# Substitutions in a minibinder against a bacterial PIN domain protein

A single phenylalanine was the only aromatic residue in the binding site on the target, a bacterial PIN domain-containing protein. Around it lay a largely helical surface of aliphatic side chains, polar groups and glutamates.

Target sequence: MKIVFDTNIVLDILLEREPFVSFSINLFNAVEQQIIQGYLCATTITTIDYLLTKSIGKQSAKVSINQLLNLFAIAEVNDVILKAAINSDFSDFEDAVLYHSGIYAGVDGFVTRNSKDFKTASLPIYSPTELLSIIQEIKHD

Starting 65-residue minibinder: RTLEEEFEYWVKLFEALTGREPLSEEERAEIFRRMQEKLRANPDISPMLALYEAMKEVREEKARQ

Predicted structure:
């Protein structure tokens, strides 16, 4: 099962945001154990690099980004994706890019704490708790 | 891979993601011991979460010293 992680799922770990951090850790565990195939949009990587470079410096941010690239597959961004995103009904352009990047990559769904931001989506949009419940069903099948 | 190998991988992952300084050998040994205890005490906890909780406890205790 191929799932795009919203940028905030990653930020919940980076910033240790309670109570959400434990859900994100369990989702990362499922990716590491190959129960699901996790995807990050290319724009998520650039956003994380920017935030980490400001907080821990360029060299440490490079290490962090390499670890994310080892753990996740990348949903690319190209002109087809950008054209689809700018012409979509999403209120936030970054969300539109993330969504259409996932569609282009052929993912099965998305995980986010804010499913309302994805109301126009044609694929499943899971909360962390919903996806963790599905992961438990996969482990038992 | 062994639990020790998974521990080393996950410690590096959390240090990278949170931007915290590398743990000392003494801290790593104590964190590993606590992770094992958490895994024995709660069979439903994920190994990665057990490690994170152990790291948090040791860091919080050190900050109070």
């Amino acid at each position: 099962m191929k799932i795009v992680f919203d940028t905030n799922i990653v930020l919940d770990i980076l910033l240790e945001r309670e109570p959400f951090v434990s859900f994100s850790i369990n989702l990362f565990n499922a990716v590491e154990q190959q129960i699901i195939q996790g995807y990050l949009c290319a724009t998520t990587i650039t956003t994380i690099d920017y935030l980490l470079t400001k907080s821990i410096g360029k060299q440490s941010a490079k290490v962090s980004i390499n670890q994310l690239l080892n753990l996740f597959a990348i949903a690319e961004v190209n002109d087809v994706i950008l054209k689809a995103a700018i012409n979509s009904d999403f209120s936030d352009f970054e969300d539109a890019v993330l969504y259409h990047s996932g569609i282009y990559a052929g993912v099965d769904g998305f995980v986010t704490r804010n499913s309302k931001d994805f109301k126009t989506a044609s694929l499943p949009i899971y909360s962390p708790t919903e996806l963790l419940s599905i992961i438990q069903e996969i482990k038992h099948d | 891979r062994t639990l020790e190998e998974e521990f080393e991988y996950w410690v590096k992952l959390f240090e990278a993601l949170t931007g915290r300084e590398p743990l000392s050998e003494e801290e790593r040994a104590e964190i590993f011991r606590r992770m094992q205890e958490k895994l024995r005490a709660n069979p439903d906890i994920s190994p990665m979460l057990a490690l994170y909780e152990a790291m948090k406890e040791v860091r919080e205790e050190k900050a109070r010293q």

The binder engaged this phenylalanine, Phe28, with Leu17 from helix 1 and Met48 from helix 3. Several binder side chains converged on target Ile25, while binder Arg20 and Lys56 formed salt bridges with target Glu16 and Glu18, respectively. All structures and changes in binding described here were computed, and none was measured.

## Met48Tyr, Leu49Met and Tyr52Arg

The first variant altered three helix 3 residues that all touched target Ile25, with Tyr52 also hydrogen bonding to target Glu16. Predicted affinity fell sharply. No reliable binding mode emerged, which suggested a disrupted packing face without identifying the substitution responsible.

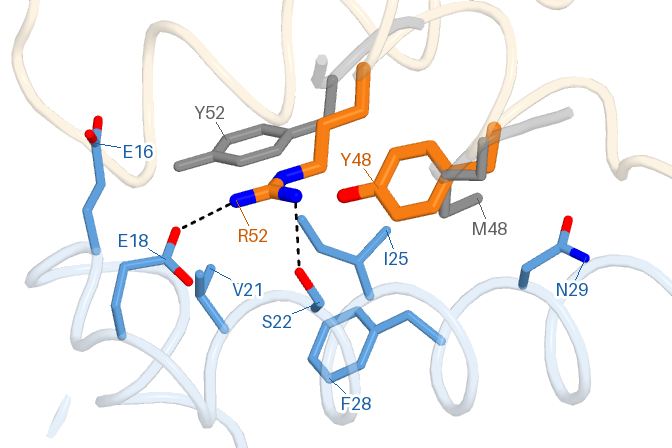
Tyr52Arg and Met48Tyr near target Glu16, Ile25 and Phe28, with old side chains in gray, new ones in orange and target residues in blue. Only one of the repeated predictions is pictured each time, with dashes for its possible hydrogen bonds; only those that persist from model to model count as bonds in the text.

## Leu49Arg

Binder Leu49 rested against target Ser22 and Ile25. With arginine there, the variant ranked far worse than the starting design and could not be placed with confidence. Burying a charge beside isoleucine was probably costly.

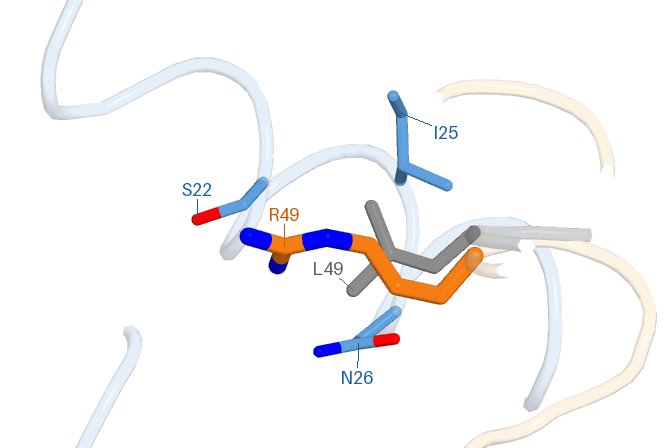
Leu49Arg, overlaid on the earlier design's pose, beside target Ser22, Ile25 and Asn26.

## Tyr9His, Ala16Glu and Tyr52Phe

In helix 1, Tyr9 touched target Glu32 and Ala16 met target Val63 and Ser64; in helix 3, Tyr52 hydrogen bonded to target Glu16. Replacing all three left computed binding about level, and the variant was set aside. His9 and the new glutamate formed hydrogen bonds to target Glu32 and Gln67, respectively, while Phe52 kept the ring's packing. The hydroxyl at position 52 seemed dispensable, unless those gains masked its loss.

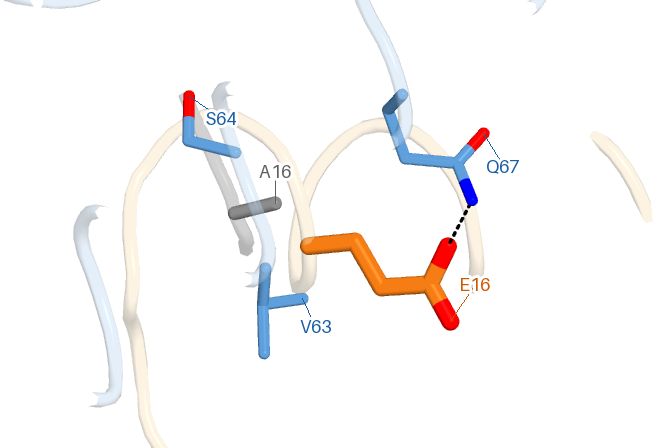
Ala16Glu beside target Val63, Ser64 and Gln67.

## Arg20Gln

Glutamine replaced the binder loop arginine that paired with target Glu16. Predicted affinity was essentially unchanged, and arginine was retained. Gln20 only grazed the glutamate, suggesting that the salt bridge contributed little.

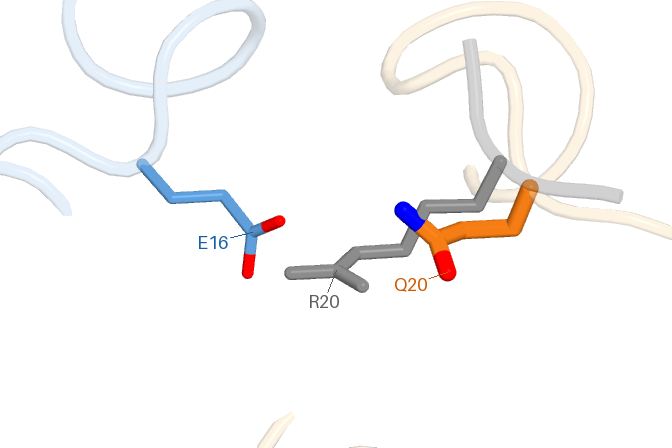
Arg20Gln beside target Glu16.

## Leu49Phe

The binder leucine lying on target Ser22 and Ile25 became phenylalanine. Computed binding went down steeply, and no dependable complex was predicted. Since phenylalanine is also hydrophobic, shape apparently mattered here as well as polarity.

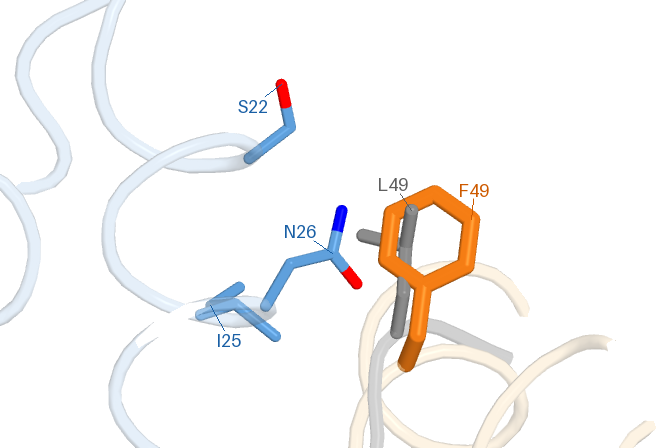
Leu49Phe near target Ser22, Ile25 and Asn26.

## Leu13Ala, Arg20Leu and Tyr52Glu

Leu13 in helix 1 lightly brushed target Gln67 and Leu71, while binder Arg20 and Tyr52 both engaged target Glu16. The triple substitution ranked far worse and yielded no convincing placement. Removing a positive charge and adding a negative one beside that glutamate may have caused repulsion, though the effects were not separated.

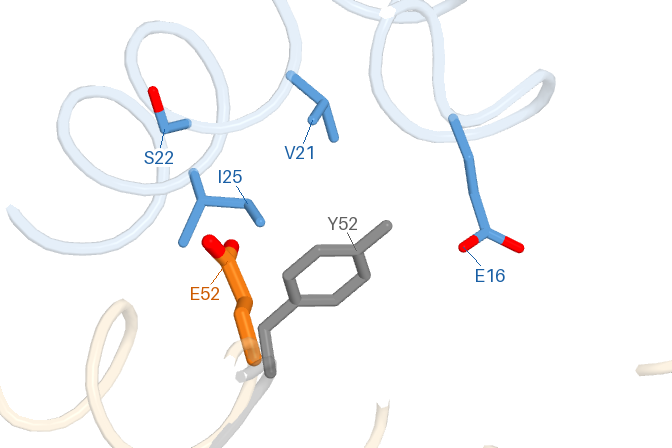
Tyr52Glu, overlaid on the earlier design's pose, near target Glu16, Val21 and Ile25.

## Met48Ala

Binder Met48, which reached across target Ile25, Phe28, Asn29 and Glu32, was shortened to alanine. Predicted affinity rose greatly, and this variant replaced the starting design as the current lead. Ala48 touched only Asn29, but binder Trp10 now met target Phe28 and binder Lys12 reached target Gln67. Despite its many contacts, methionine may have kept helix 1 from settling against the target.

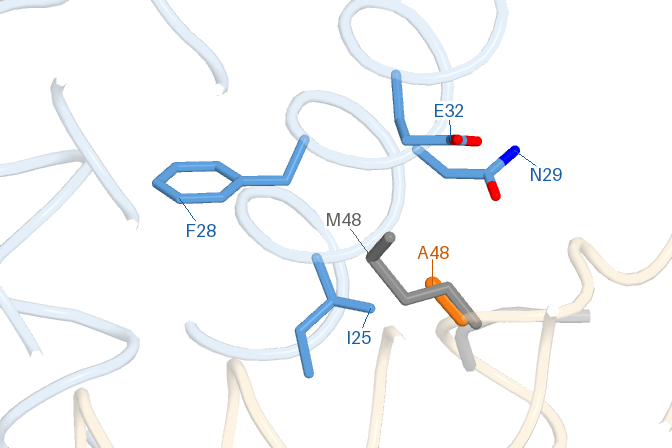
Met48Ala facing target Ile25, Phe28, Asn29 and Glu32.

## Tyr52Asp

Aspartate replaced binder Tyr52, whose ring covered target Glu16, Val21 and Ile25. The variant ranked far worse than the current lead. Asp52 retained only the Ile25 contact, so lost packing and a like charge near Glu16 were plausible causes.

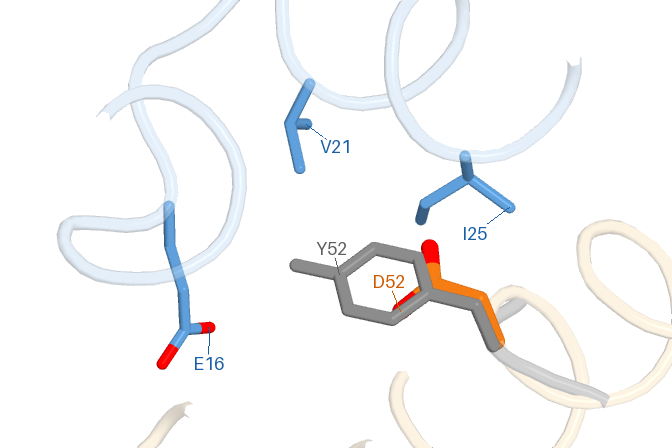
Tyr52Asp near target Glu16, Val21 and Ile25.

## Phe14Leu

Phe14 in binder helix 1 leaned on target Ile25. Leucine left computed binding much the same and was not adopted at this step. It preserved that contact, and binder Thr18 gained one with target Ile13, so an aromatic ring appeared unnecessary.

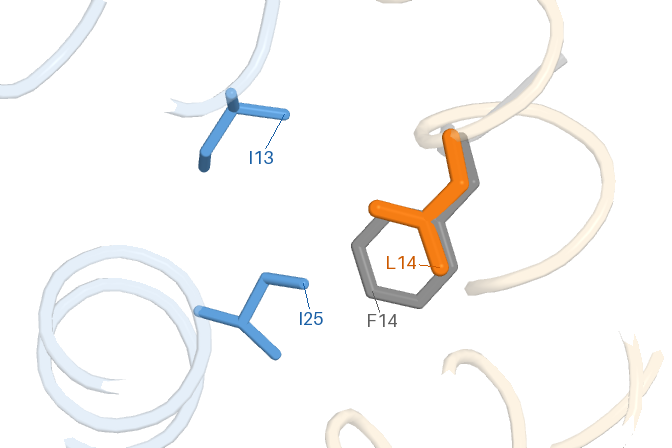
Phe14Leu beside target Ile13 and Ile25.

## Tyr9Trp

Binder Tyr9, lying against target Glu32, was enlarged to tryptophan. Predicted affinity fell. Trp9 kept Glu32 and also reached target Leu71, so the contacts did not explain the decline.

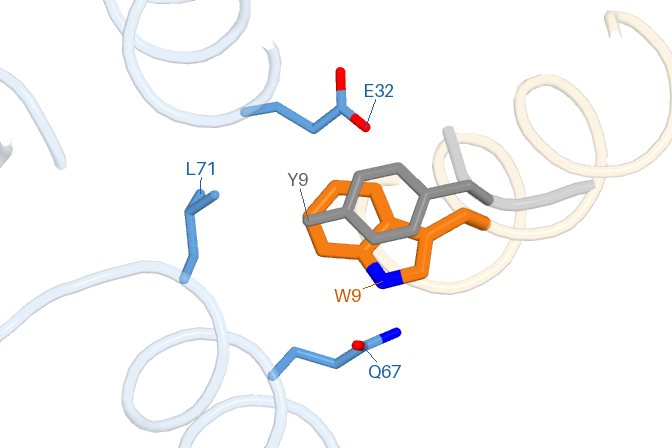
Tyr9Trp near target Glu32, Gln67 and Leu71.

## Tyr9Asp

The same tyrosine beside target Glu32 was next exchanged for aspartate. Computed binding went down by a wide margin. Asp9 made no persistent contact with the target, probably because it was too short to pack and carried the same charge as Glu32.

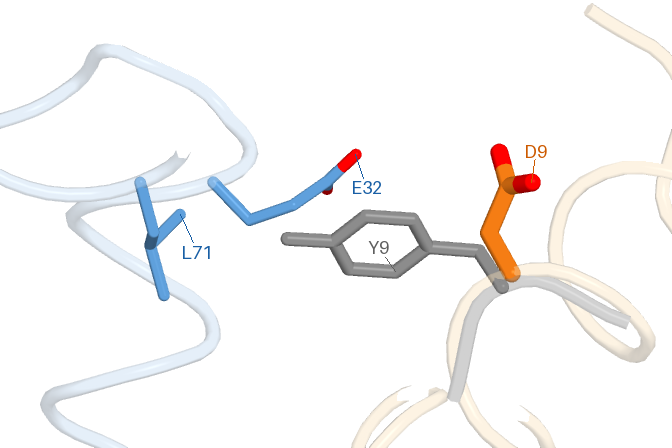
Tyr9Asp near target Glu32 and Leu71.

## Ala48Val

Binder Ala48 touched only target Asn29. With valine in its place, predicted affinity fell sharply. Val48 added a contact with target Ile25, but binder Leu49 lost its own, and binder Ser46 and Lys12 lost packing against target Asn29 and Gln67, respectively. The branched side chain seemed to wedge the surfaces apart, consistent with the benefit of removing methionine.

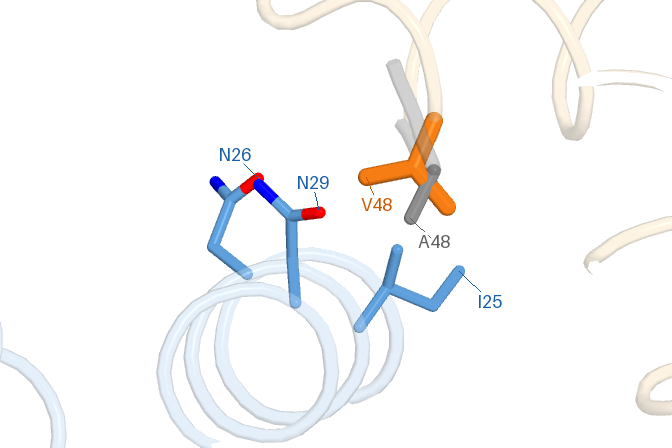
Ala48Val facing target Ile25, Asn26 and Asn29.

## Lys12Glu, Leu13Phe and Phe14Leu

Three consecutive helix 1 residues changed: Lys12 and Leu13, which touched target Gln67, and Phe14, which touched target Ile25. Computed binding went up, and all three substitutions entered the current lead. Phe13 spanned target Phe28, Gln67 and Leu71, whereas binder Glu12 scarcely reached Gln67 and binder Leu14 stayed on Ile25. Broader packing by Phe13 was a plausible reason, although only Phe14Leu had been tried alone.

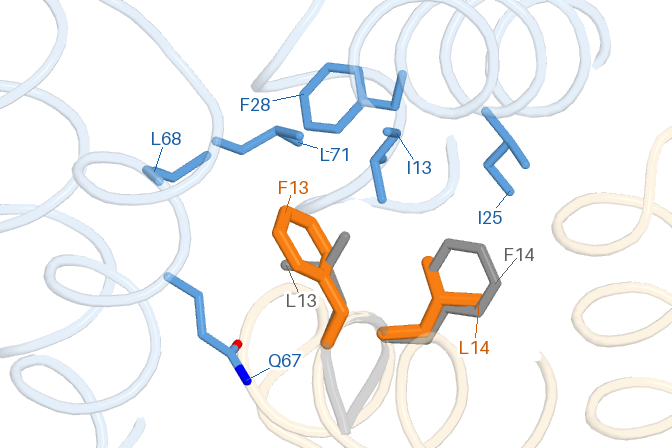
Leu13Phe and Phe14Leu near target Ile25, Phe28, Gln67 and Leu71.

## Phe13Val, Ala16Gly and Arg20Lys

This variant replaced the new binder ring on target Phe28, Gln67 and Leu71, the alanine on target Ser64 and the arginine paired with target Glu16. It ranked about the same and was not carried forward. Val13 merely skimmed Gln67, Gly16 made a backbone hydrogen bond to Ser64, and Lys20 kept the salt bridge. New contacts from binder Glu12 to Gln67 and binder Leu17 to Phe28 may have compensated, or Phe13 mattered less than its packing suggested.

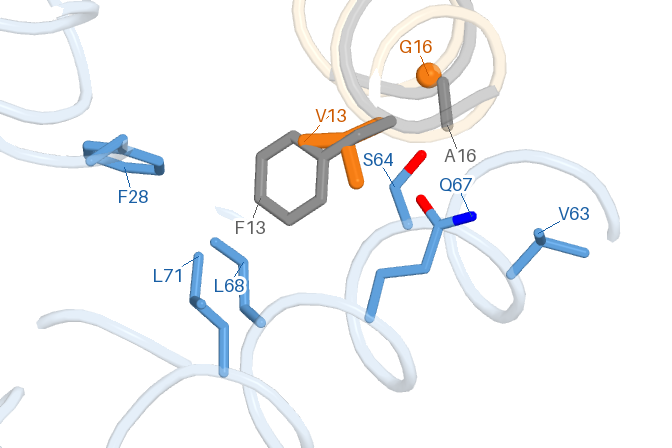
Ala16Gly and Phe13Val near target Phe28, Ser64, Gln67 and Leu71.

## Ala16Ser, Pro47Met and Leu49Tyr

Binder Ala16 sat on target Ser64, Pro47 in helix 3 grazed target Asn29, and Leu49 contacted target Ser22, Ile25 and Asn26. When all three were replaced, predicted affinity fell. Ser16 hydrogen bonded to target Ser64 and Gln67, but Met47 found no lasting partner and Tyr49 kept only Ser22. Poorer packing at position 49 would fit the earlier variants, although it was not isolated here.

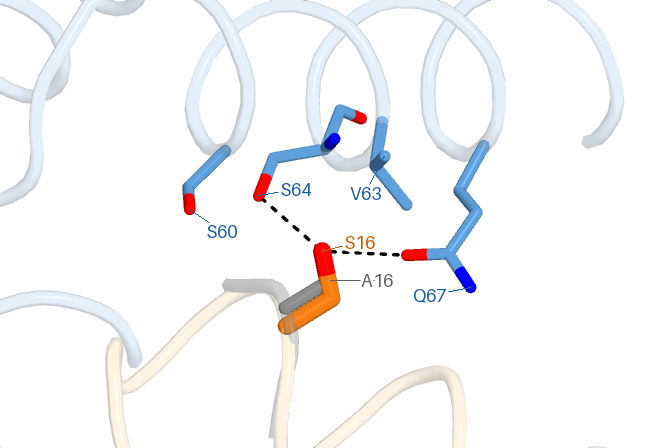
Ala16Ser beside target Ser60, Val63, Ser64 and Gln67.

## Leu51Val

Leu51 in binder helix 3 had no consistent contact with the target. The valine variant ranked better and became the current lead. Val51 likewise stayed off the target, but the backbone of binder Ala48 gained a hydrogen bond to target Asn29, hinting at an indirect adjustment of the helix.

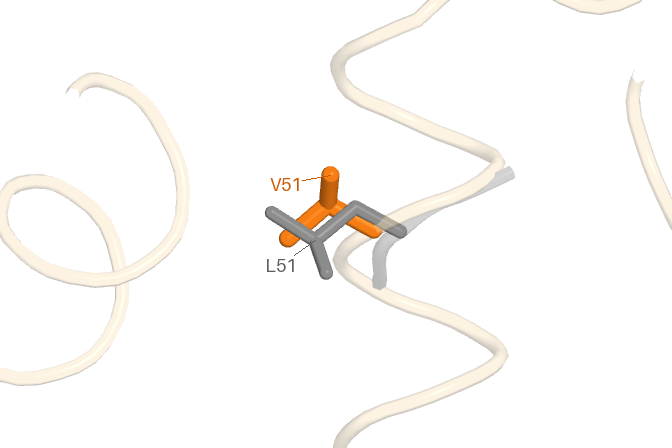
Leu51Val, with no target residue near enough to be drawn.

## Ala16Gly

Binder Ala16, resting on target Ser64, lost its methyl group. Computed binding held roughly steady, and alanine was kept. Gly16 made a backbone hydrogen bond to Ser64 and binder Phe13 reached target Leu68, perhaps offsetting glycine's lower helix propensity.

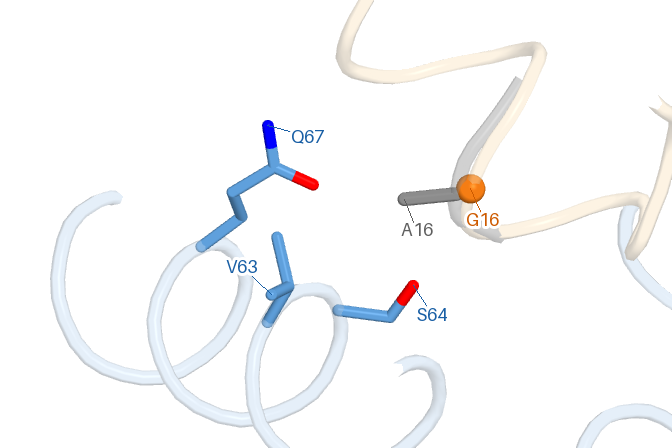
Ala16Gly beside target Val63, Ser64 and Gln67.

## The resulting design and the preferences of the site

The best design carried Lys12Glu, Leu13Phe, Phe14Leu, Met48Ala and Leu51Val. It ranked far better than the starting design, and its interface was predicted with confidence.

Final sequence: RTLEEEFEYWVEFLEALTGREPLSEEERAEIFRRMQEKLRANPDISPALAVYEAMKEVREEKARQ

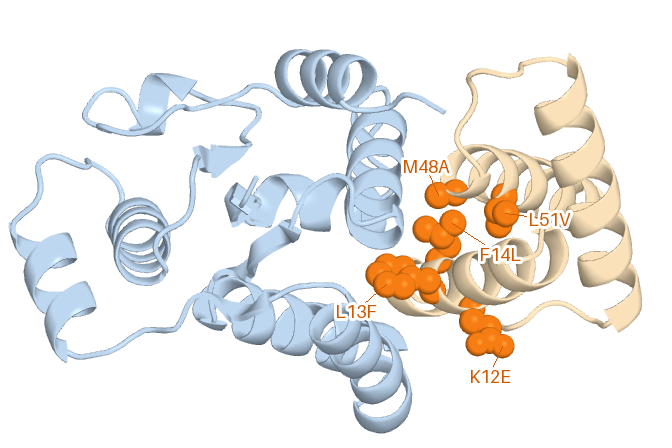
The final complex, with the target in pale blue, the binder in pale orange and side chains that differ from the start as orange spheres.

The predictions favored a close hydrophobic fit over target Ile25 and Phe28. On binder helix 3, this meant a small alanine at position 48, leucine at 49 and an aromatic ring at 52, with valine at 51 apparently helping indirectly. On helix 1, Trp10, Phe13 and Leu17 gathered around target Phe28, although positions 10 and 17 were never varied and valine was tolerated at 13 alongside other substitutions. Tyrosine suited position 9, and either leucine or phenylalanine served at 14, while positions 16 and 20 were permissive.

The predictions disfavored larger side chains at binder position 48, arginine or aromatic rings at 49, tryptophan at 9, and acidic residues at 9 or 52, where the binder faced target glutamates.